# Designing a minibinder against a Bacillus DUF3846 domain

How does a helical binder grip a surface that is both greasy and charged? Our site, on a DUF3846 domain-containing protein from Bacillus, mixes aromatic and aliphatic side chains with carboxylates and exposed backbone. Covering the nonpolar parts is favorable, but any polar group stripped of its water needs a new partner.

The target: MKRLNYATLTPGGVLSFKEVIGKDTLDILREETGGYVDVFRLRDLDIWVDDEGINKQLAPNVIIKNTKESQLTDWDVVLFGTAVFACHDEIGKTVDLTEQAKEILKKFKPAQLGSHPVLIYYNYEV

The starting binder, 89 residues long: MDKEKLEIFKRMLKKMKKLLKDYQKEYAPGNKELSKEMDRLFPKYVKKLKKALKTAKTDEQLQIMGRQIQDEFQSAMNKAIRESEKRNQ

The two are predicted to dock like this:
């Protein structure tokens, strides 16, 4: 019986680790995000979100800060709505979070974007 | 052709087209040369996305490949912007 170990973050919520057994992985991603999905890759970590999050006016949730500037730039990534954190294998199938991906997850910090609580990853050298 | 992969492809193509139009409005207002450079880039990345549609083994692989292709297209447009700025110094 196949298991998927993954994490989720709802806007304003806390990181939640989940295990689901016997369900197709794309169905899990769509059910958690609420729609068709898009993926952002942060090294070994895949971050799946609703592919229409902005059009649906979903709240900002995750920031990948790629620049040292305090303001957001075009090089930074803002992800909207529920995020699903997982990994993928050599044929792109979603698999369990690896230990390396979990270490990346531990480095996300709480922050604010306007009135919205978010998690932010500083993707640059200090 | 799997109808699900085709739907994923259509959604990705729509997002790439929107990215092109948003870039032209933001970085090339009144700059017809830069806007045409961006237009010339677009078909190359559509071709890559069509190849991904044919070769992806899973729907999730298509999503991952498509994200990479969109990022490459965005990077190519960023390079065109930087080169345009240097020409106008």
């Amino acid at each position: 019986m196949k298991r998927l170990n993954y994490a989720t973050l709802t806007p304003g919520g806390v990181l939640s680790f989940k295990e689901v057994i016997g369900k197709d992985t794309l169905d899990i991603l769509r059910e958690e995000t609420g729609g068709y999905v898009d993926v952002f890759r942060l090294r070994d970590l895949d971050i799946w979100v609703d592919d229409e999050g902005i059009n649906k006016q979903l709240a900002p949730n995750v920031i990948i800060k790629n620049t040292k500037e305090s303001q957001l730039t075009d090089w930074d990534v803002v992800l909207f709505g529920t995020a699903v954190f997982a990994c993928h294998d050599e044929i792109g199938k979603t698999v369990d979070l690896t230990e390396q991906a979990k270490e990346i997850l531990k480095k996300f910090k709480p922050a604010q974007l306007g009135s919205h609580p978010v998690l932010i990853y500083y993707n640059y050298e200090v | 052709m799997d109808k699900e992969k085709l739907e994923i492809f259509k959604r990705m193509l729509k997002k790439m087209k929107k990215l092109l139009k948003d870039y032209q409005k933001e970085y090339a207002p009144g700059n017809k040369e830069l806007s045409k450079e961006m237009d010339r880039l677009f078909p190359k990345y559509v071709k890559k996305l069509k190849k991904a549609l044919k070769t992806a083994k899973t729907d999730e692989q298509l999503q991952i490949m498509g994200r990479q292709i969109q990022d490459e297209f965005q990077s190519a447009m960023n390079k065109a912007i930087r080169e345009s700025e240097k020409r106008n110094q």

All the structures and verdicts here come from computation, with no assay behind them.

At the outset, the binder's first helix lies by the target's Y36 and the acids D38, D51 and E52. Its third helix crosses the target's strands around V39 and W48, and the loop just before that helix meets the target's I91. We compare each mutant with the working design, our best so far, and replacements always refer to the binder.

1. K57L+E60D+R67I is predicted to bind far worse. The model cannot place it with confidence, so we reason from the old contacts. K57 rests on the target's I91. E60 hydrogen-bonds to the target's T25 and T94 and pairs with its K93, while R67 pairs with the target's D38 and bonds to the V39 backbone. Aspartate has less reach than glutamate, and isoleucine can make neither of the arginine's polar links.

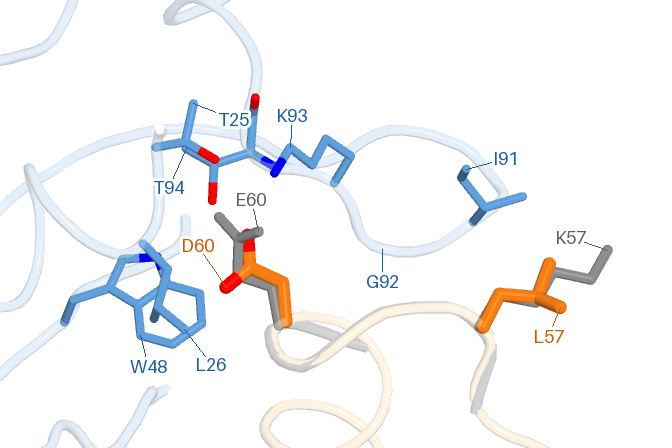
E60D and K57L, overlaid on the earlier pose near target T25, I91, K93 and T94, with old side chains gray, new ones orange and target residues blue. In every panel, a dashed line is a polar contact in that particular model; the text counts only contacts that most of the models share.

2. With E7D+R11H+K57E, predicted binding is much worse, and again no reliable pose emerges. In the working design, E7 and R11 lie against the target's Y36, and R11 forms salt bridges with its D51 and E52. Histidine, shorter and mostly neutral, is probably a poor partner for two acids, though the other replacements may contribute.

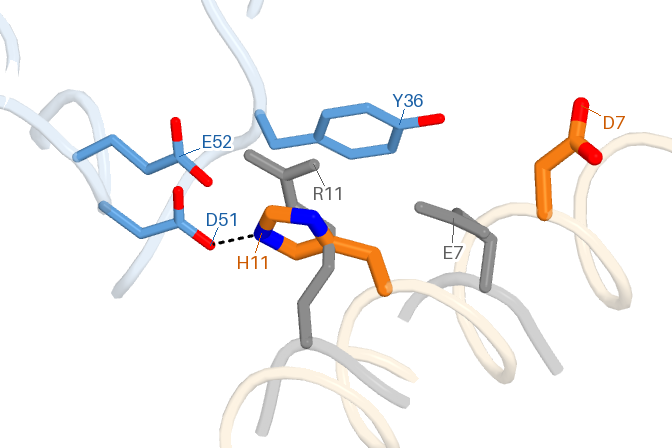
R11H and E7D beside target Y36, D51 and E52.

3. E26K+M65E+I81V leaves predicted binding about where it was. K26 gains a salt bridge to the target's D74, while positions 65 and 81 have no lasting contact before or after. An exposed ion pair competes with water, which may be why this one brings no evident gain. We keep the starting design.

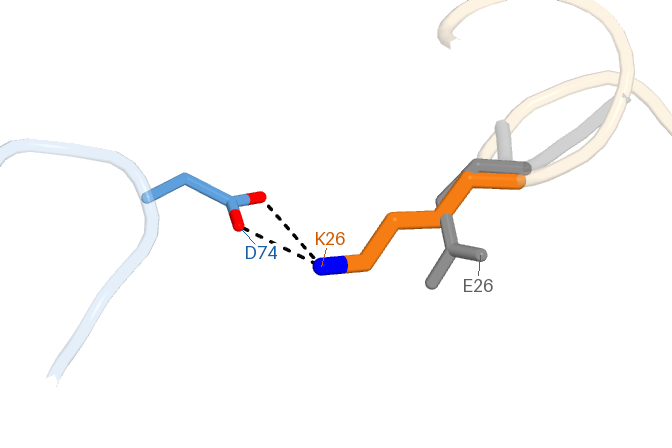
E26K next to target D74.

4. The prediction for E7S+R82Y is far worse binding. Serine only grazes the target's Y36, where glutamate packed, and position 82 loses its faint touch on the target's W75. Elsewhere, binder E4 lets go of that same Y36 and R67 leaves the target's F40. Stripping cover from the tyrosine ring is one plausible cost.

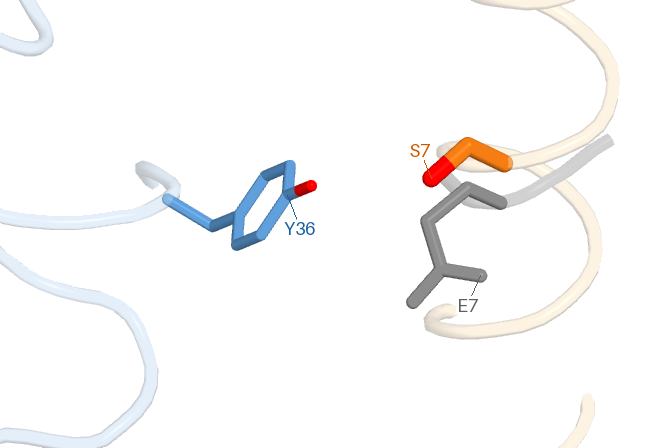
E7S beside target Y36.

5. Q63L+R67L is expected to bind much worse, and it has no trustworthy pose. Q63 and R67 normally hydrogen-bond to the target backbone at V37 and V39, while packing on nearby nonpolar side chains. Leucines could supply packing, but neither those bonds nor the salt bridge to the target's D38. The greasy look of this strand may be deceptive.

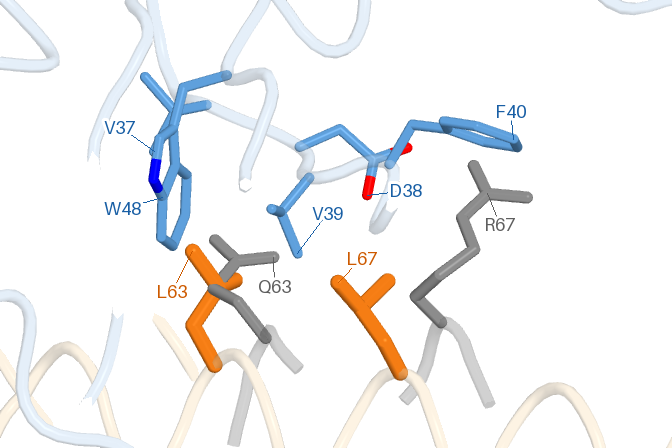
Q63L and R67L along target V37, D38, V39, F40 and W48.

6. For Q61Y+I64R, modelled binding is far worse. Y61 packs on the target's I91 and G92, as glutamine did. R64 looks busy, adding a salt bridge to the target's D46 and hydrogen bonds to its H88 and G92. But binder E4 loses the target's Y36, and Y27 its bond to the target's D74. Burying a charge beside the target's W48 may cost more than the new bonds repay.

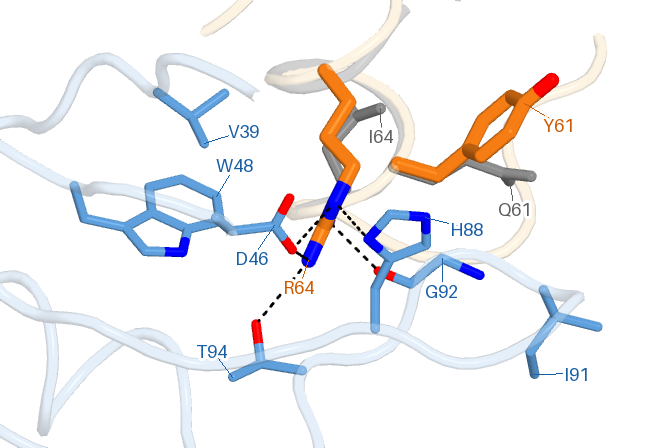
I64R and Q61Y among target D46, W48, H88, I91 and G92.

7. E4G+R11Y also comes out far worse in predicted binding, with its placement uncertain. Glycine gives up E4's salt bridge to the target's R30 and hydrogen bond to its Y36, and may loosen the helix. Tyrosine cannot offer R11's positive charge to the target's D51 and E52.

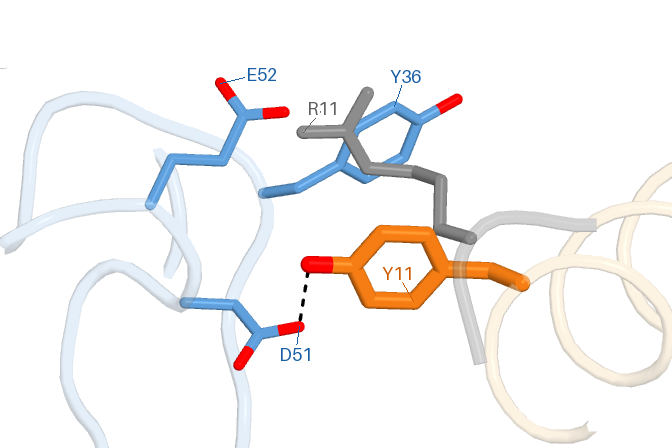
R11Y near target Y36, D51 and E52.

8. T58E+Q61F is predicted to bind much worse and yields no dependable complex. Both original residues meet the target's I91, T58 through a hydrogen bond to its backbone and Q61 by packing there and on G92. Two larger side chains may simply crowd this close approach.

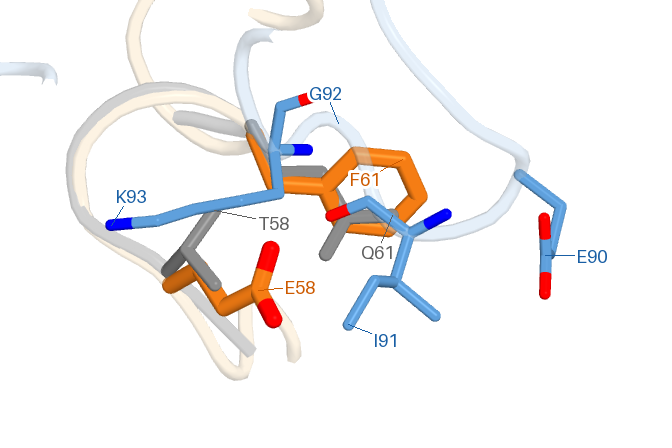
Q61F and T58E, overlaid on the earlier pose by target E90, I91, G92 and K93.

9. With Q63Y+R67H, expected binding is again far worse. Y63 still packs on the target's V37 and W48, but trades the V37 backbone bond for one to the target's R30. H67 keeps its bond to the target's V39 and loses the salt bridge to D38. Binder E4, K15 and I64 shed contacts too. Preserving the packing at 63 and 67 is apparently not enough.

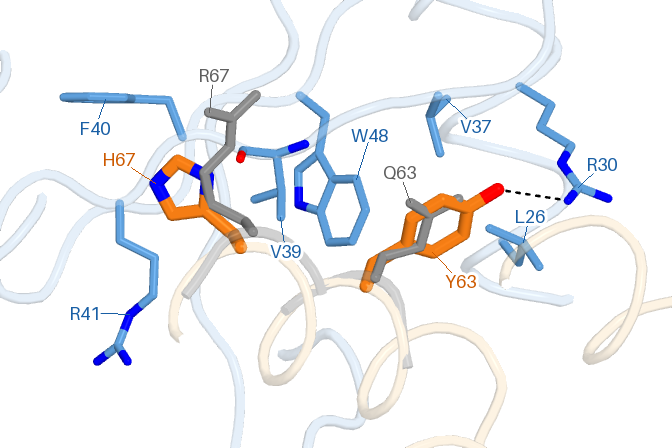
Q63Y and R67H facing target R30, V37, V39, F40 and W48.

10. E4W+T58Q gives much worse predicted binding, and the model settles on no convincing pose. Tryptophan removes the charge that faced the target's R30, and glutamine is a longer substitute for the threonine bonded to the target's I91 backbone. We cannot say which matters more.

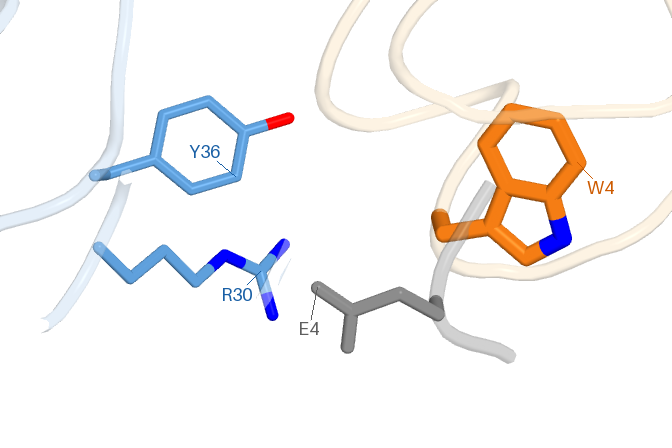
E4W near target R30 and Y36.

11. D59E+I64L is predicted to bind better. Position 59 packs on the target's L26 either way. Leucine at 64 keeps the target's H88 and G92 and exchanges its W48 for V39 and R41, although binder Q63 slips off V37. Leucine branches farther from the backbone than isoleucine and favors helices, so it may sit more comfortably here. Both replacements enter the working design.

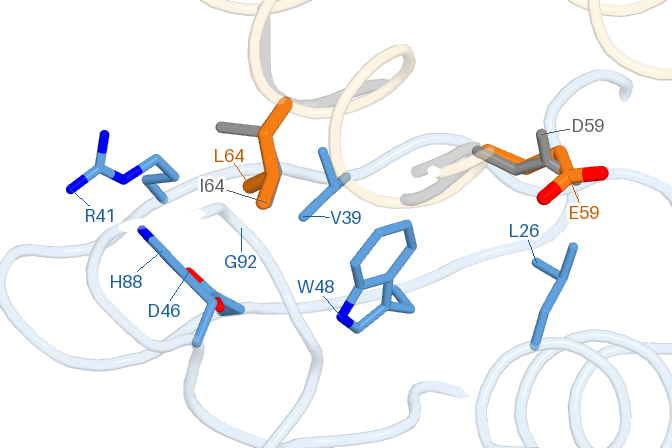
I64L and D59E with target L26, V39, R41, W48, H88 and G92.

12. Predicted binding is far worse for E26H+R67L, which has no credible pose. Histidine removes a negative charge close to the target's D74, which ought to be harmless. Suspicion therefore falls on leucine, which again forfeits R67's links to the target's D38 and V39 backbone.

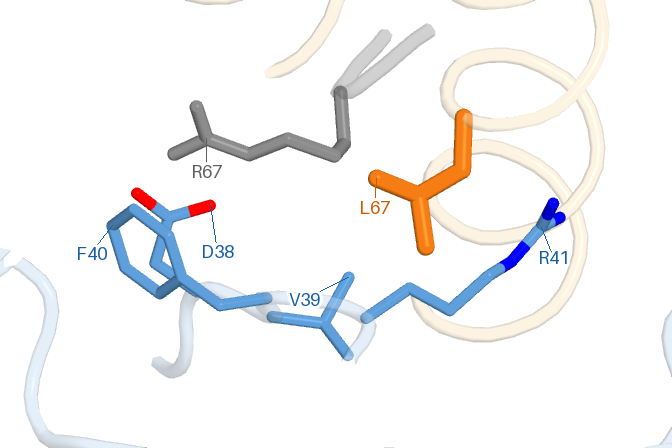
R67L beside target D38, V39, F40 and R41.

13. For E7K+Q61G+E72K, the prediction is better binding. K7 packs on the target's Y36 as E7 did, though binder I8 loses that contact, and position 72 stays clear of the target. Q61 had been touching the target's I91 and G92; glycine instead makes a backbone-to-backbone hydrogen bond with G92. Binder K57 and T58 now settle on that I91. Removing a side chain seems to let the chains draw closer, and the added positive charge may also suit this acidic target. We carry all three forward.

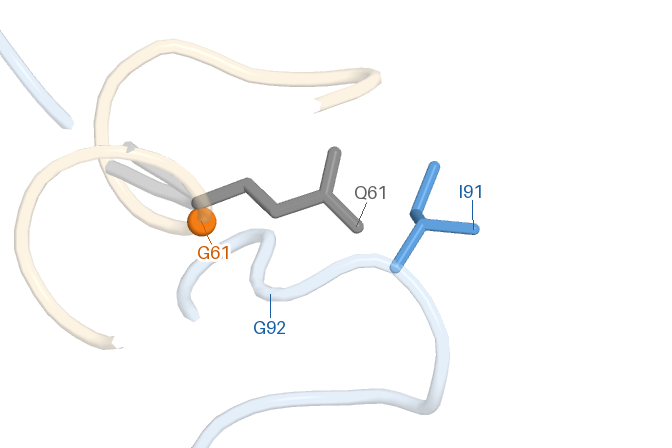
Q61G against target I91 and G92.

14. E59N+E60Q is expected to bind worse. N59 still packs on the target's L26. Q60 retains hydrogen bonds to the target's T25 and T94, but loses the salt bridge to its K93 and a bond to the L26 backbone. Glutamine is nearly the same shape as glutamate, so the missing charge is a likely culprit.

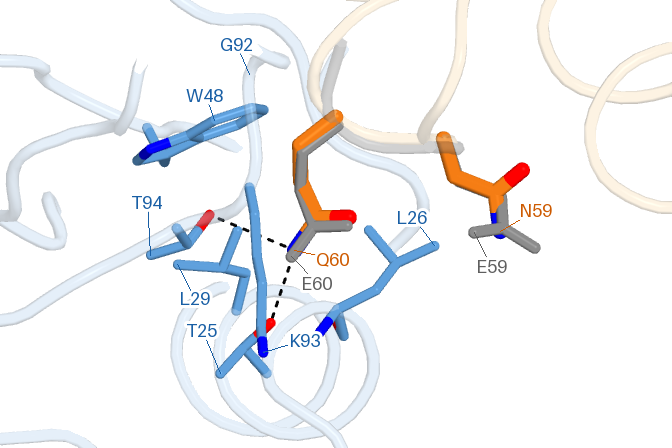
E60Q and E59N near target T25, L26, K93 and T94.

15. G61Q+L64Y makes modelled binding much worse. Y64 touches more of the target, adding W48 and a hydrogen bond to D46. Yet the restored glutamine loses the backbone bond to the target's G92, and binder K57 and T58 come away from its I91. Extra bulk at either position could be propping the surfaces apart.

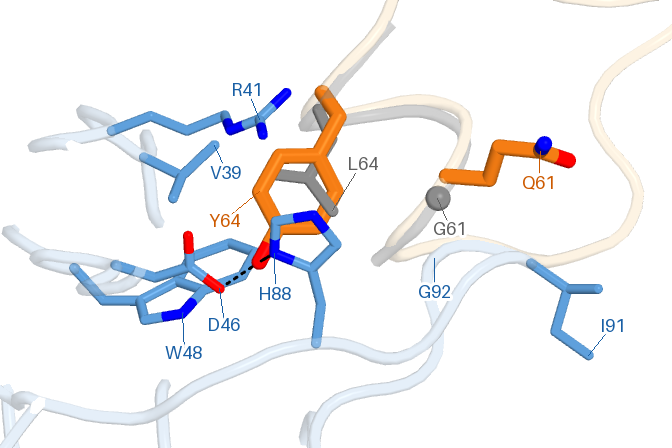
L64Y and G61Q among target D46, W48, H88, I91 and G92.

16. K7H+R11Y+N78R is predicted to bind far worse. H7 stays on the target's Y36, and R78 gains a bond to the target's D74 backbone and firmer contact with its W75. Y11, however, leaves Y36 and swaps both salt bridges for packing on the target's D51 and a hydrogen bond to its E52. Once more, the acid pair appears to need a cation.

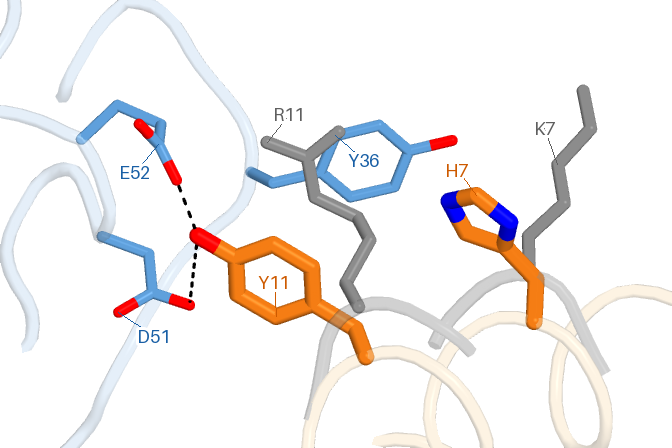
R11Y and K7H by target Y36, D51 and E52.

17. K15R+K57S makes little difference to predicted binding. R15 keeps the salt bridge to the target's D38 and exchanges a bond to its D51 backbone for a second salt bridge. S57 still touches the target's I91. Both positions seem tolerant of these replacements, but the working design stays as it is.

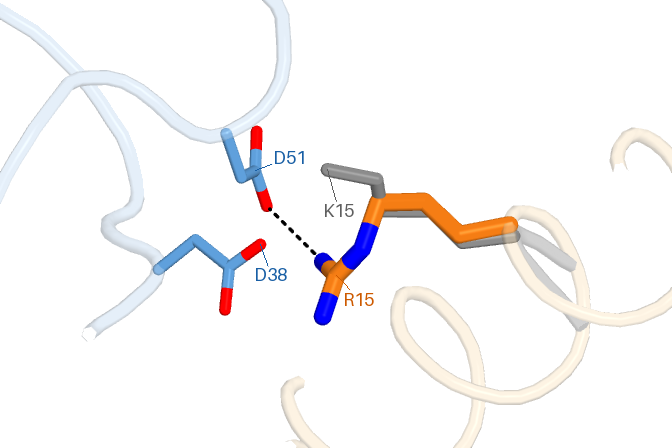
K15R with target D38 and D51.

18. With E59A+Q70R, expected binding is better. Alanine only brushes the target's L26, where glutamate packed. Position 70, previously out of contact, now forms a salt bridge with the target's D38. Farther along the helix, binder D71 and Q74 meet the target's W75 and N78 bonds to its D74, though L64 leaves the target's R41. The new ion pair may draw this stretch in, but the alanine could also help. This becomes the working design.

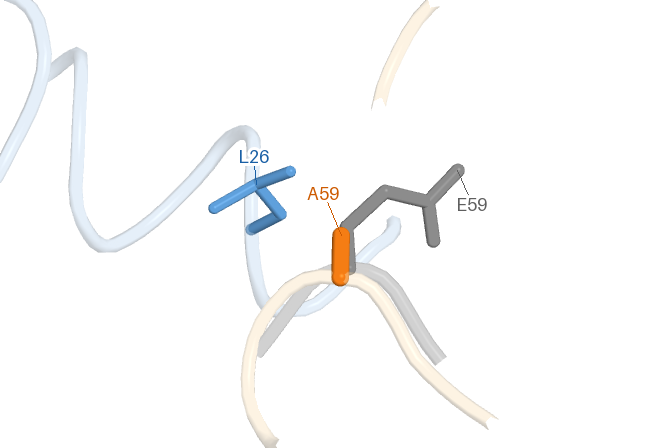
E59A beside target L26.

19. E60D+Q68S+R70E is predicted to bind much worse. D60 keeps hydrogen bonds to the target's T25 and T94, but loses the K93 salt bridge and the packing on L26, L29 and W48. E70 cannot pair with the target's D38, and the recent contacts with its D74 and W75 vanish. Position 68 touches nothing either way, so lost reach and reversed charge are the likelier causes.

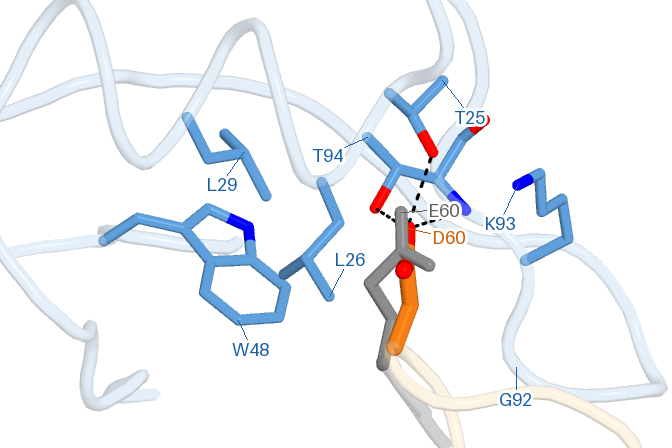
E60D among target T25, L26, L29, W48, K93 and T94.

The best design overall is mutant 18, which carries E7K+D59A+Q61G+I64L+Q70R+E72K. It has a confidently modelled interface and is predicted to bind far better than the start.

Its sequence: MDKEKLKIFKRMLKKMKKLLKDYQKEYAPGNKELSKEMDRLFPKYVKKLKKALKTAKTAEGLQLMGRQIRDKFQSAMNKAIRESEKRNQ

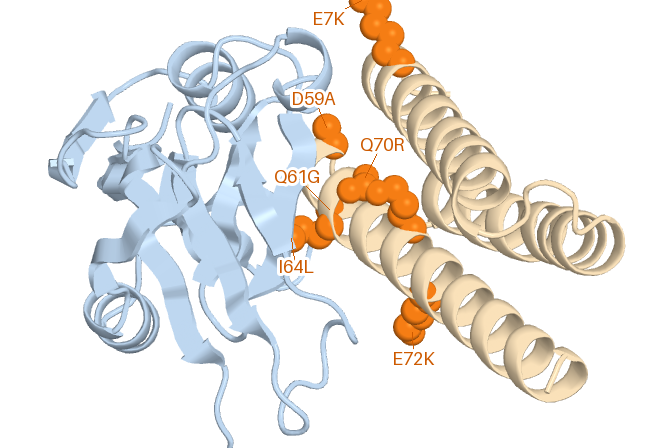
The final complex, with the target pale blue, the binder pale orange and side chains that differ from the start as orange spheres.

So what does this target want? Every mutant changes several residues, so our assignments are inferences. The predictions favor positive charge facing the target's acids: R11 at D51 and E52, and R67, R70 and either lysine or arginine at 15 around D38. They favor glutamate at 60, long enough to pack on the target's L26 and W48 while reaching its T25, T94 and K93, and they support keeping E4 opposite the target's R30.

They also favor pairing with exposed target backbone, through Q63 at V37, R67 at V39, T58 at I91 and G61 at G92. Leucine suits position 64, and a long side chain at 7 appears useful beside the target's Y36.

The predictions argue against bulky rings at 61 and 64, a buried charge at 64, shortening or neutralizing E60, and removing the charge from R11 or R67. Above all, they warn against judging a replacement by its new contacts alone, since several mutants that add bonds are predicted to bind worse.